Engineering a nanobody against an oxidative damage protection protein

The target is an oxidative damage protection protein from Gemmatimonadota, and the binder is a nanobody. The site poses a mixed chemical problem. Its helices offer greasy side chains (L42, I49, L65, L66, M69) beside the positive charge of K62, while its loops offer prolines (P20, P56), a histidine (H57) and exposed backbone polar groups. A binder must cover the grease without stranding the polar groups.

Target sequence: MAVITCARCGLEGESQAFKPLPTEFGQRIYDTICKTCWAEWLKTQQQLINHYGLVPHQPKAKELLLRNMEQFLFGEGAADSIP

Starting binder sequence: QVQLVETGGGLVQPGGSLKLSCAASGSLSKFLSVGWYRQAPGKQRELVATMLINGRTYSEDSVKGRFTISRDNAKNTVYLQMNSLKPEDTAVYYCNALELFNIFADYWGQGTQVTVSS

This is the structural model for those sequences.
């Protein structure tokens, strides 16, 4: 494990034990997002699944969750939510 | 390292029933969702039914009312009860599980053949 300065919360925290996704985006999360902020995303993911009645096996549900993950962790791709 | 093994397939007459089992090599609590897909010859694999860790289920419209997904956490097994079977249900049925913490990582079973024919 490593101590990193988290890109989301700005605090020093432990990195994750493993790469959460097998993509370049997953590598970015592994390198820059602390365990605590990742755990907060997982809680938010479950809330989104329950609120919208998502079926995680469906490609559209995965796309929605990925966009929300990017926004939650890095604040990206949410132009419509900024006035 | 997670293994999923499907059983319960076979030959059945129209209107009959089968119960498929998907036994996981570890605890079901490690999965966000476990589901069943099917693939008929020459067709794309399609989602049939799924159960989330919180117990919520989904079934494709063509099987609603006929197929029921359930689980036994003590046996690390997910079931698909298939009633009122029709020839169009003939396919290889696959179990698929999504990791709890990484919905983009999944595991597939080897599949079990279901044939509905008179």
């Amino acid at each position: 494990m490593a101590v990193i300065t988290c890109a989301r919360c700005g605090l020093e925290g432990e990195s994750q034990a493993f790469k959460p996704l097998p993509t370049e985006f997953g590598q970015r999360i592994y390198d820059t997002i602390c365990k605590t902020c990742w755990a907060e995303w997982l809680k938010t993911q479950q809330q989104l699944i329950n609120h919208y009645g998502l079926v995680p096996h469906q490609p559209k549900a995965k796309e929605l969750l990925l966009r929300n993950m990017e926004q939650f962790l890095f604040g990206e791709g949410a132009a419509d939510s900024i006035p | 390292q997670v293994q999923l093994v499907e059983t319960g397939g076979g030959l059945v007459q129209p209107g009959g029933s089968l119960k498929l089992s998907c036994a996981a090599s570890g605890s079901l609590s490690k999965f966000l969702s476990v589901g069943w897909y099917r693939q008929a010859p020459g067709k794309q694999r399609e989602l049939v039914a799924t159960m989330l860790i919180n117990g919520r289920t989904y079934s494709e419209d063509s099987v609603k009312g006929r197929f029921t997904i359930s689980r036994d956490n003590a046996k690390n097994t997910v079931y698909l009860q298939m009633n009122s079977l029709k020839p169009e249900d003939t396919a290889v049925y696959y179990c698929n599980a999504l990791e709890l913490f990484n919905i983009f990582a999944d595991y597939w079973g080897q599949g079990t053949q279901v044939t509905v024919s008179s």

Residues are numbered sequentially along each chain. No binding was measured for anything described here; structures and effects alike are computed predictions.

In the modelled starting complex, binder CDR1 and CDR2 surrounded target residues P56 and H57, with S33 and T50 hydrogen-bonded to H57. Binder CDR3 ran from H57 to the helices: L98 packed on P56 and H57, F101 on L42, I103 on K62 and L65, and F104 on L21, K62 and L66. Each variant below was built on the baseline, the best design up to that point.

1. The first variant carried L98F in CDR3. This substitution appeared strongly detrimental to predicted binding, and the baseline stood. L98 had packed on the target's P56 and H57; with F98, the model gave no reliable placement. Phenylalanine is also nonpolar, so the likelier problem was its larger, rigid ring.

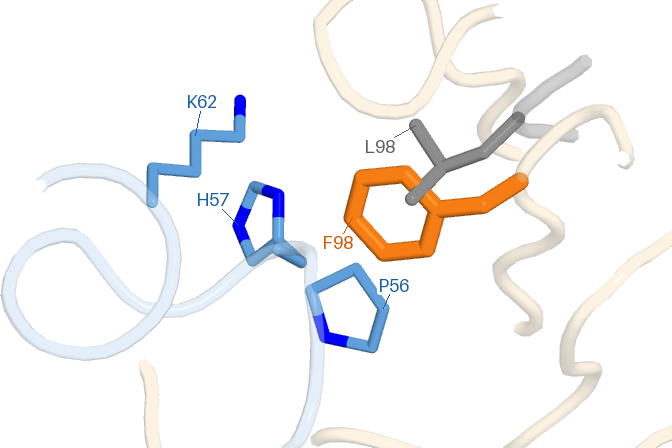
L98F near target residues P56, H57 and K62, with the old side chain in gray, the new one in orange and the target in blue. Only one of the repeated predictions is pictured each time, with dashes for its possible hydrogen bonds; the description keeps to bonds found in a majority of the models.

2. Adding S33R to the binder should have made binding much weaker, according to the prediction, so S33 was kept. This small CDR1 residue had hydrogen-bonded to the target's H57. No trustworthy pose was obtained for R33, perhaps because a long, charged side chain was too bulky for a place filled by serine.

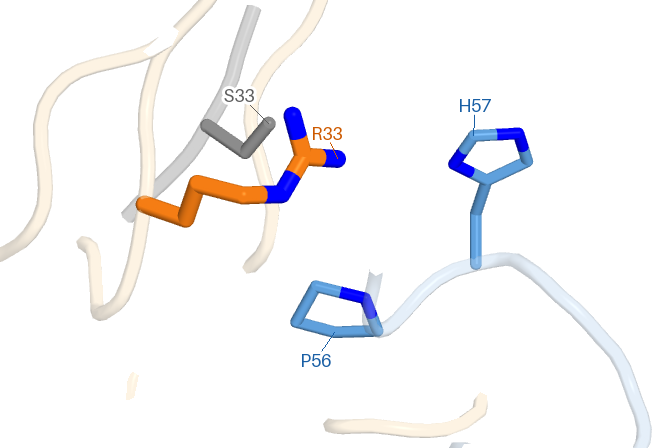
S33R in CDR1, beside target residues P56 and H57.

3. Predicted consequence of F104I: weakened binding, with the baseline unchanged. F104, near the end of CDR3, had packed on the target's L21, K62 and L66. Isoleucine is nonpolar too, but it is smaller and lacks the aromatic ring, which may have left this surface less well covered. Its own contacts could not be modelled with confidence.

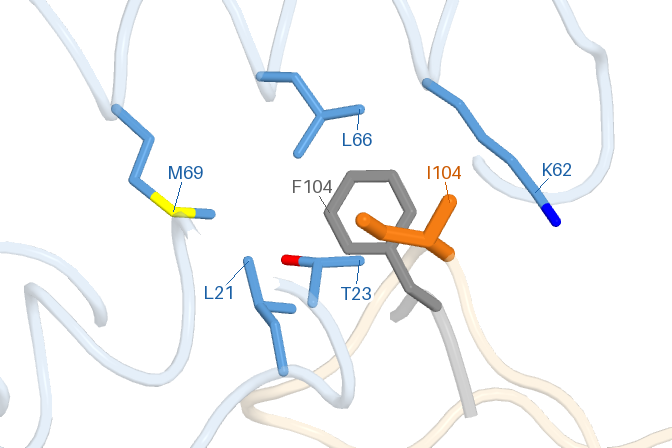
F104I in CDR3, with target residues L21, T23, K62, L66 and M69.

4. L52H + R56I + L98Q appeared strongly detrimental to predicted binding, and none of the three was kept. In CDR2, L52 had packed on the target's P56, and R56 had hydrogen-bonded to the backbone of G53 and L54. In CDR3, L98 had packed on P56 and H57. The variant's pose was unreliable. Isoleucine cannot make R56's side-chain hydrogen bonds, a plausible part of the loss, but the substitutions were not separated.

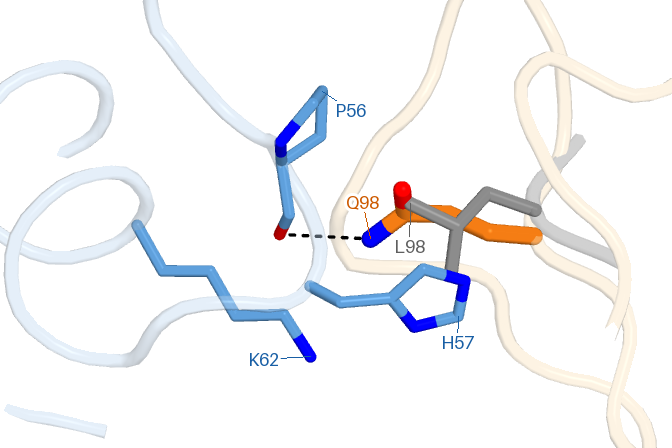
L98Q, one of three substitutions in this variant, near target residues P56, H57 and K62.

5. Adding V34L + L98I + N102H to the binder should have made binding weaker, by prediction, and the baseline was retained. V34 in CDR1 made only marginal contact with the target's H57, L98 packed on P56 and H57, and N102 hydrogen-bonded to the backbone of P20. All three replacements were fairly conservative, and without a dependable pose the contacts do not show which one mattered.

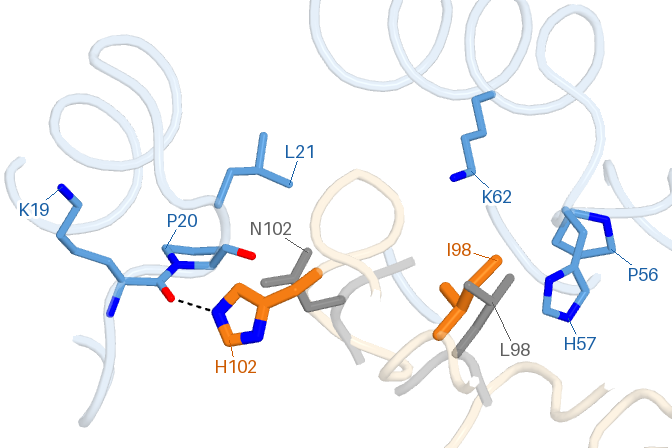
N102H and L98I in CDR3, with target residues K19, P20, L21, P56, H57 and K62.

6. Predicted consequence of S33T + T50D + N102L: greatly weakened binding, so the baseline held. S33 and T50 had both hydrogen-bonded to the target's H57, and N102 to the backbone of P20. The new contacts could not be assigned. Leucine's side chain cannot form a hydrogen bond, which may have cost the link to P20, though the other two changes could have contributed.

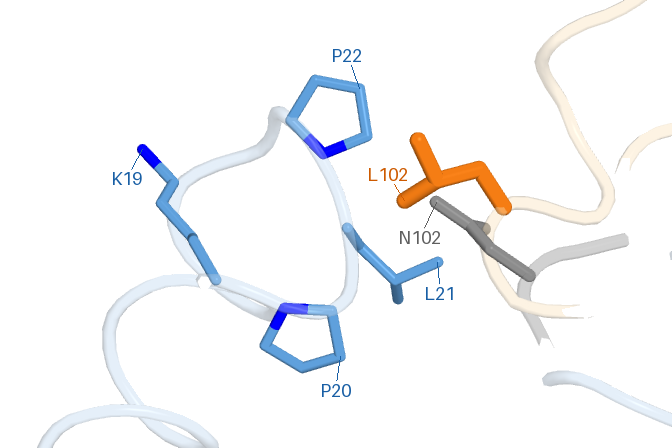
N102L in CDR3, beside target residues K19, P20, L21 and P22.

7. S33A + L52Y + F104W appeared detrimental to predicted binding and was not carried forward. S33 had bonded to the target's H57, L52 had packed on P56, and F104 had covered L21, K62 and L66. Alanine has no hydroxyl with which to replace serine's hydrogen bond, one possible reason for the loss. The model did not settle on a pose, so the shares of the two larger aromatic residues remain unknown.

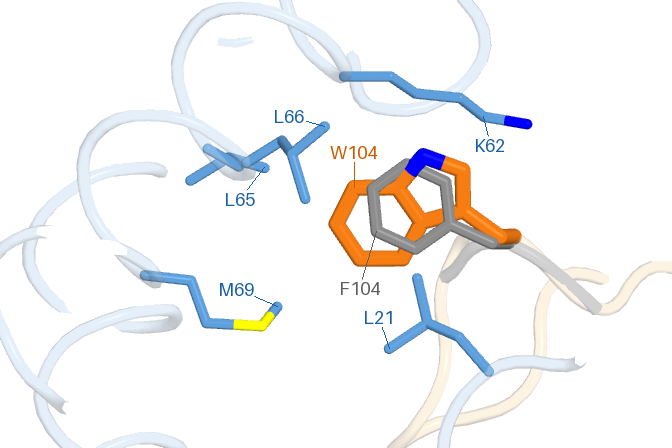
F104W in CDR3, surrounded by target residues L21, K62, L65, L66 and M69.

8. Adding L32F + S33P + R56M to the binder should have made binding much weaker, by prediction, leaving the baseline in place. L32 had packed on the target's I49 and P56, S33 had bonded to H57, and R56 had bonded to the backbone of G53 and L54. Neither proline nor methionine can supply the side-chain hydrogen bonds it replaced, a likely contribution. The variant's actual contacts were uncertain.

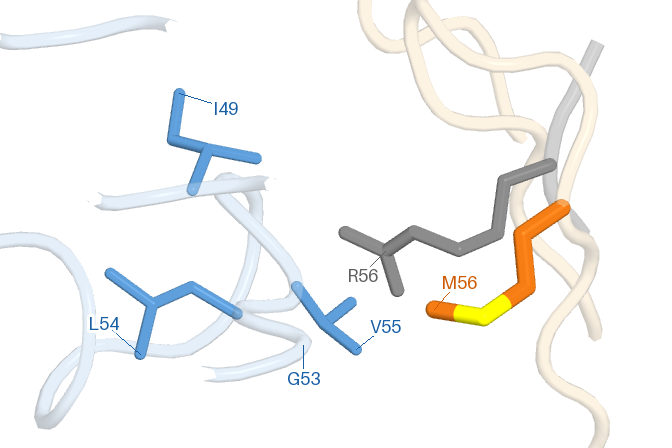
R56M laid onto the earlier design's pose, with target residues I49, G53, L54 and V55.

9. Predicted consequence of I103E: greatly weakened binding, and I103 stayed. This CDR3 residue had packed on the target's K62 and L65, while its backbone hydrogen-bonded to K62. A glutamate might have been expected to welcome K62's positive charge, but placing a negative charge against nonpolar L65 was probably the greater cost. No pose for E103 could be trusted.

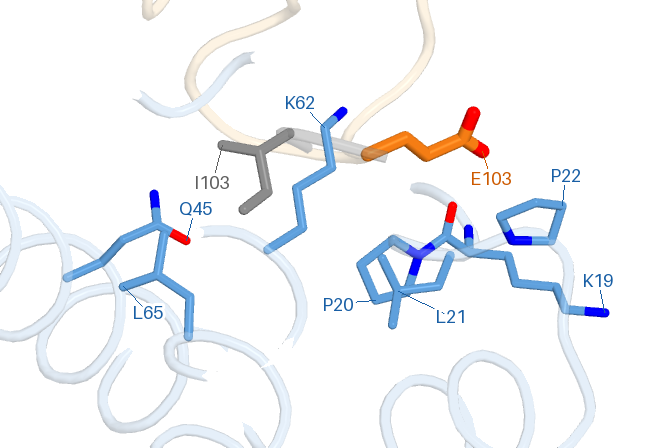
I103E laid onto the earlier design's pose, with target residues K19, P20, L21, P22, Q45, K62 and L65.

10. Y58F + I103S + F104Y appeared strongly detrimental to predicted binding, and the baseline was unaltered. Y58 in CDR2 had packed on the target's V55, I103 on K62 and L65, and F104 on L21, K62 and L66. Serine is small and polar, so it probably covered L65 poorly. With the pose unresolved, the effects of the two aromatic exchanges could not be separated from it.

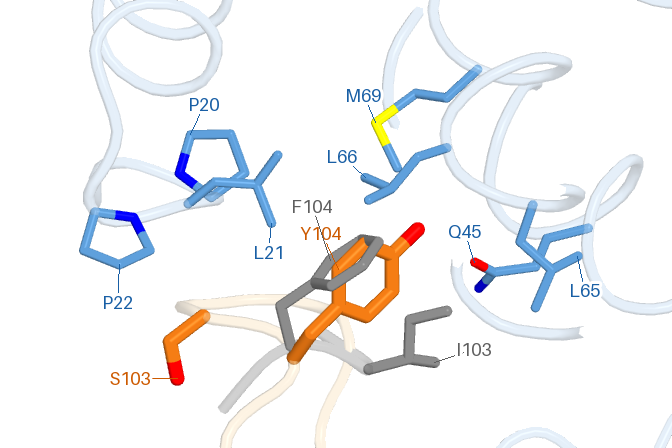
F104Y and I103S in CDR3, with target residues P20, L21, P22, Q45, L65, L66 and M69.

11. Adding L100W + F101L + I103L to the binder should have made binding much weaker, by prediction, and all three were dropped. L100 made only slight contact with the target's Q45, F101 packed on L42, and I103 packed on K62 and L65. Leucine at 101 is smaller than phenylalanine and not aromatic, which may have reduced coverage of L42. The placement was too uncertain to test this.

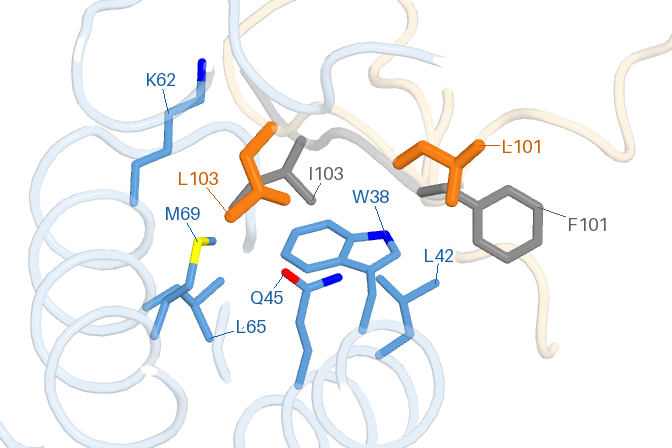
I103L and F101L in CDR3, near target residues W38, L42, Q45, K62, L65 and M69.

12. Predicted consequence of Y58W: strengthened binding, so W58 joined the baseline. Both tyrosine and tryptophan packed on the target's V55, and the larger aromatic surface probably suited that nonpolar neighbour. Nearby, T50 exchanged its hydrogen bond to H57 for packing on the same residue, and R56 lost its bond to the backbone of G53. The predicted gain therefore came despite fewer polar contacts.

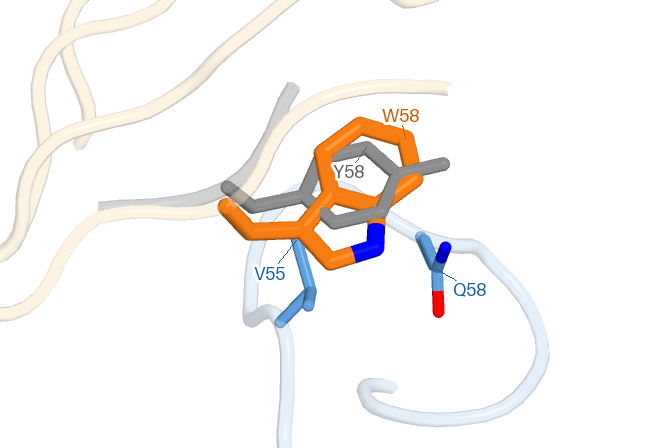
Y58W in CDR2, beside target residues V55 and Q58.

13. F101W + N102S + A105I appeared highly beneficial to predicted binding, and all three entered the baseline. F101 had packed on the target's L42; W101 instead packed on F18, K19 and P20, and its backbone hydrogen-bonded to W38. S102 kept N102's hydrogen bond to the backbone of P20, I105 newly packed on P20, and F104 gained M69, while L32 lost I49. Tryptophan's large aromatic surface may explain the wider contact, but the credit belongs to the three together.

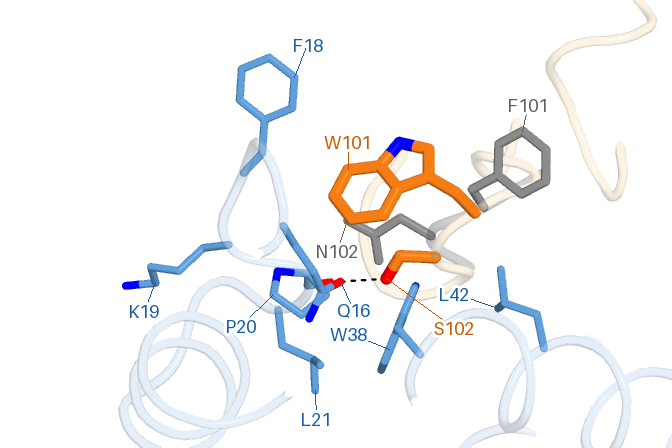
F101W and N102S in CDR3, with target residues Q16, F18, K19, P20, L21, W38 and L42.

14. Adding K30S + V34I + I103M to the binder should have made binding no different, by prediction, and the baseline was kept. K30 had no steady contact, and residue 34 stayed at the edge of the target's H57. I103 had packed on L65 with a backbone hydrogen bond to K62; M103 packed on Q45, P56, K62 and L65. Methionine's long, flexible, nonpolar side chain plausibly reached further, yet the added contacts brought no clear predicted advantage.

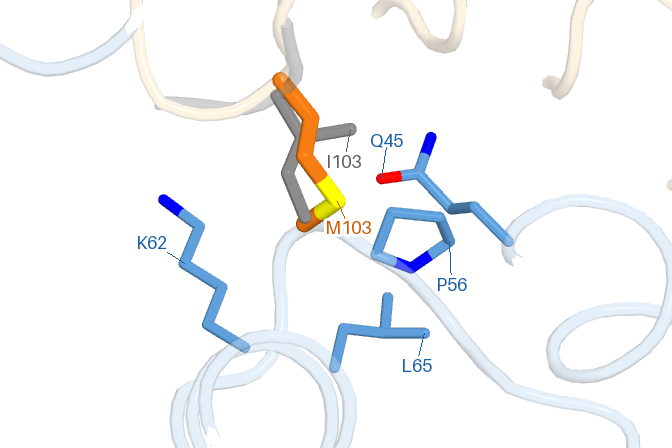
I103M in CDR3, with target residues Q45, P56, K62 and L65.

15. Predicted consequence of G35N: greatly weakened binding, so G35 remained. Both residues only grazed the target's H57, but around N35 the binder lost S33's hydrogen bond to H57, T50's packing on H57 and F104's packing on M69. L32 regained I49. Asparagine adds bulk where glycine has no side chain, which may have disturbed these neighbours.

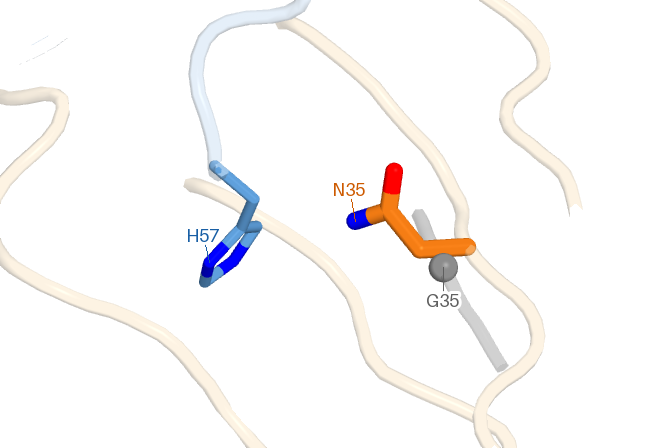
G35N in CDR1, beside target residue H57.

16. L32P + G35D + L98M appeared strongly detrimental to predicted binding, and the baseline persisted. L32 had packed on the target's P56, G35 lay at the margin of H57, and L98 packed on P56 and H57. Aspartate brought both bulk and charge to a glycine position, a possible cause. The variant had no dependable pose, and the three effects could not be divided.

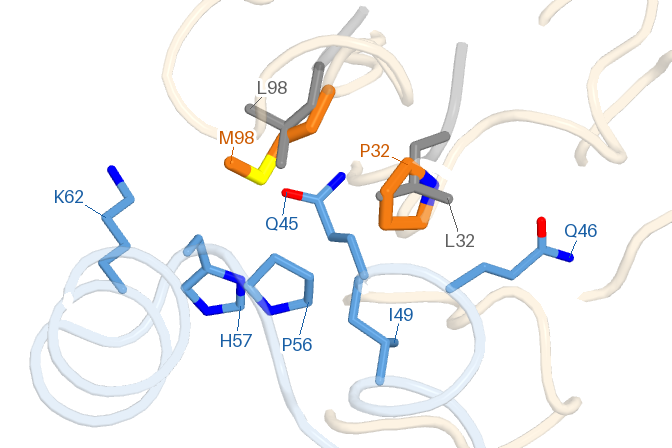
L98M and L32P, with target residues Q45, Q46, I49, P56, H57 and K62.

17. Adding V34I to the binder should have made binding no different, by prediction, and V34 was retained. Valine and isoleucine both touched the target's H57 only lightly. They are similar nonpolar side chains, so a small difference in size probably counted for little at the edge of the contact.

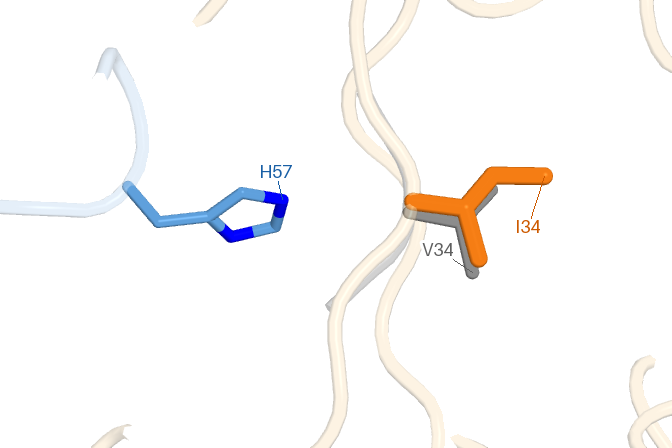
V34I in CDR1, near target residue H57.

18. Predicted consequence of L52D + E99D + I103M: strengthened binding, and all three were added to the baseline. L52 gave up its packing on the target's P56, and D52 made no steady contact; neither did residue 99 before or after. M103 packed on Q45, P56, K62 and L65, while L32 regained I49 and S33 added a backbone hydrogen bond to H57. The wider reach of methionine may have helped, but the contacts do not explain what the two aspartates did.

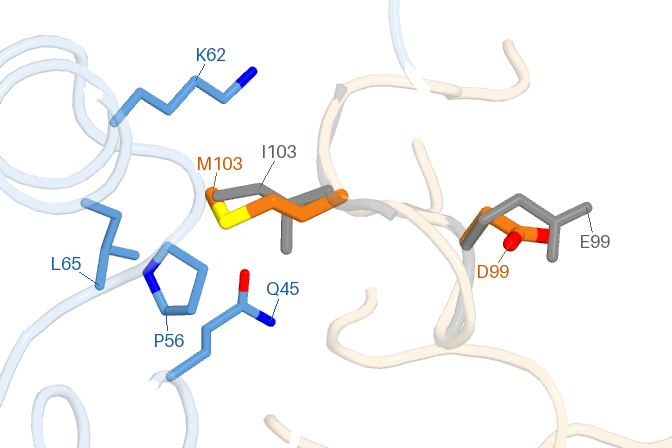
I103M and E99D in CDR3, near target residues Q45, P56, K62 and L65.

This last variant was the best design overall, predicted to bind far better than the start. It combined Y58W, F101W, N102S, A105I, L52D, E99D and I103M.

Final binder sequence: QVQLVETGGGLVQPGGSLKLSCAASGSLSKFLSVGWYRQAPGKQRELVATMDINGRTWSEDSVKGRFTISRDNAKNTVYLQMNSLKPEDTAVYYCNALDLWSMFIDYWGQGTQVTVSS

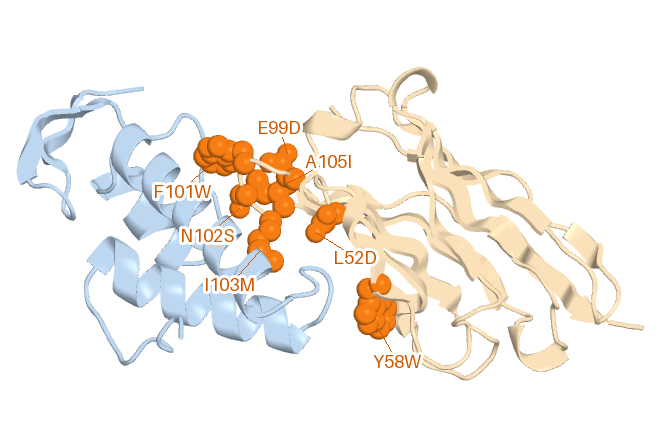
The whole final complex, with the target in pale blue, the binder in pale orange and the side chains that differ from the start as orange spheres.

What this target wants from a binder, as far as the predictions show, is a broad nonpolar CDR3 surface joined to a compact, polar-capable cluster around H57. At position 101 they favor a large aromatic residue: tryptophan came with wide contact along F18, K19 and P20, although its partners share the credit. Position 102 favors a side chain able to hydrogen-bond to the backbone of P20, as asparagine and serine did, but that ability may not suffice, since histidine appeared in a weaker variant. Position 103 favors a nonpolar side chain, with isoleucine and methionine both acceptable; glutamate alone was strongly unfavorable. Position 104 favors phenylalanine, because isoleucine alone was worse and the variants containing tryptophan or tyrosine also lost.

Around P56 and H57, the predictions favor leucine at 98, serine at 33 and glycine at 35. L98F, S33R and G35N were each strongly unfavorable alone, which argues against added bulk at these places. Leucine at 32 also appears worth keeping, though its replacements were tested only in combination. At 58, tryptophan against V55 has the clearest support, having been tested alone. Position 34 tolerates valine or isoleucine.

Some lessons remain open. Variants that replaced R56 were weaker, yet its bond to G53 was lost in an improved design. Aspartate at 52 was accepted without a steady contact, so packing on P56 from that position seems dispensable, at least in that combination. The predictions favor extending nonpolar contact where the target is greasy, preserving the small residues near H57, and avoiding a negative charge against L65.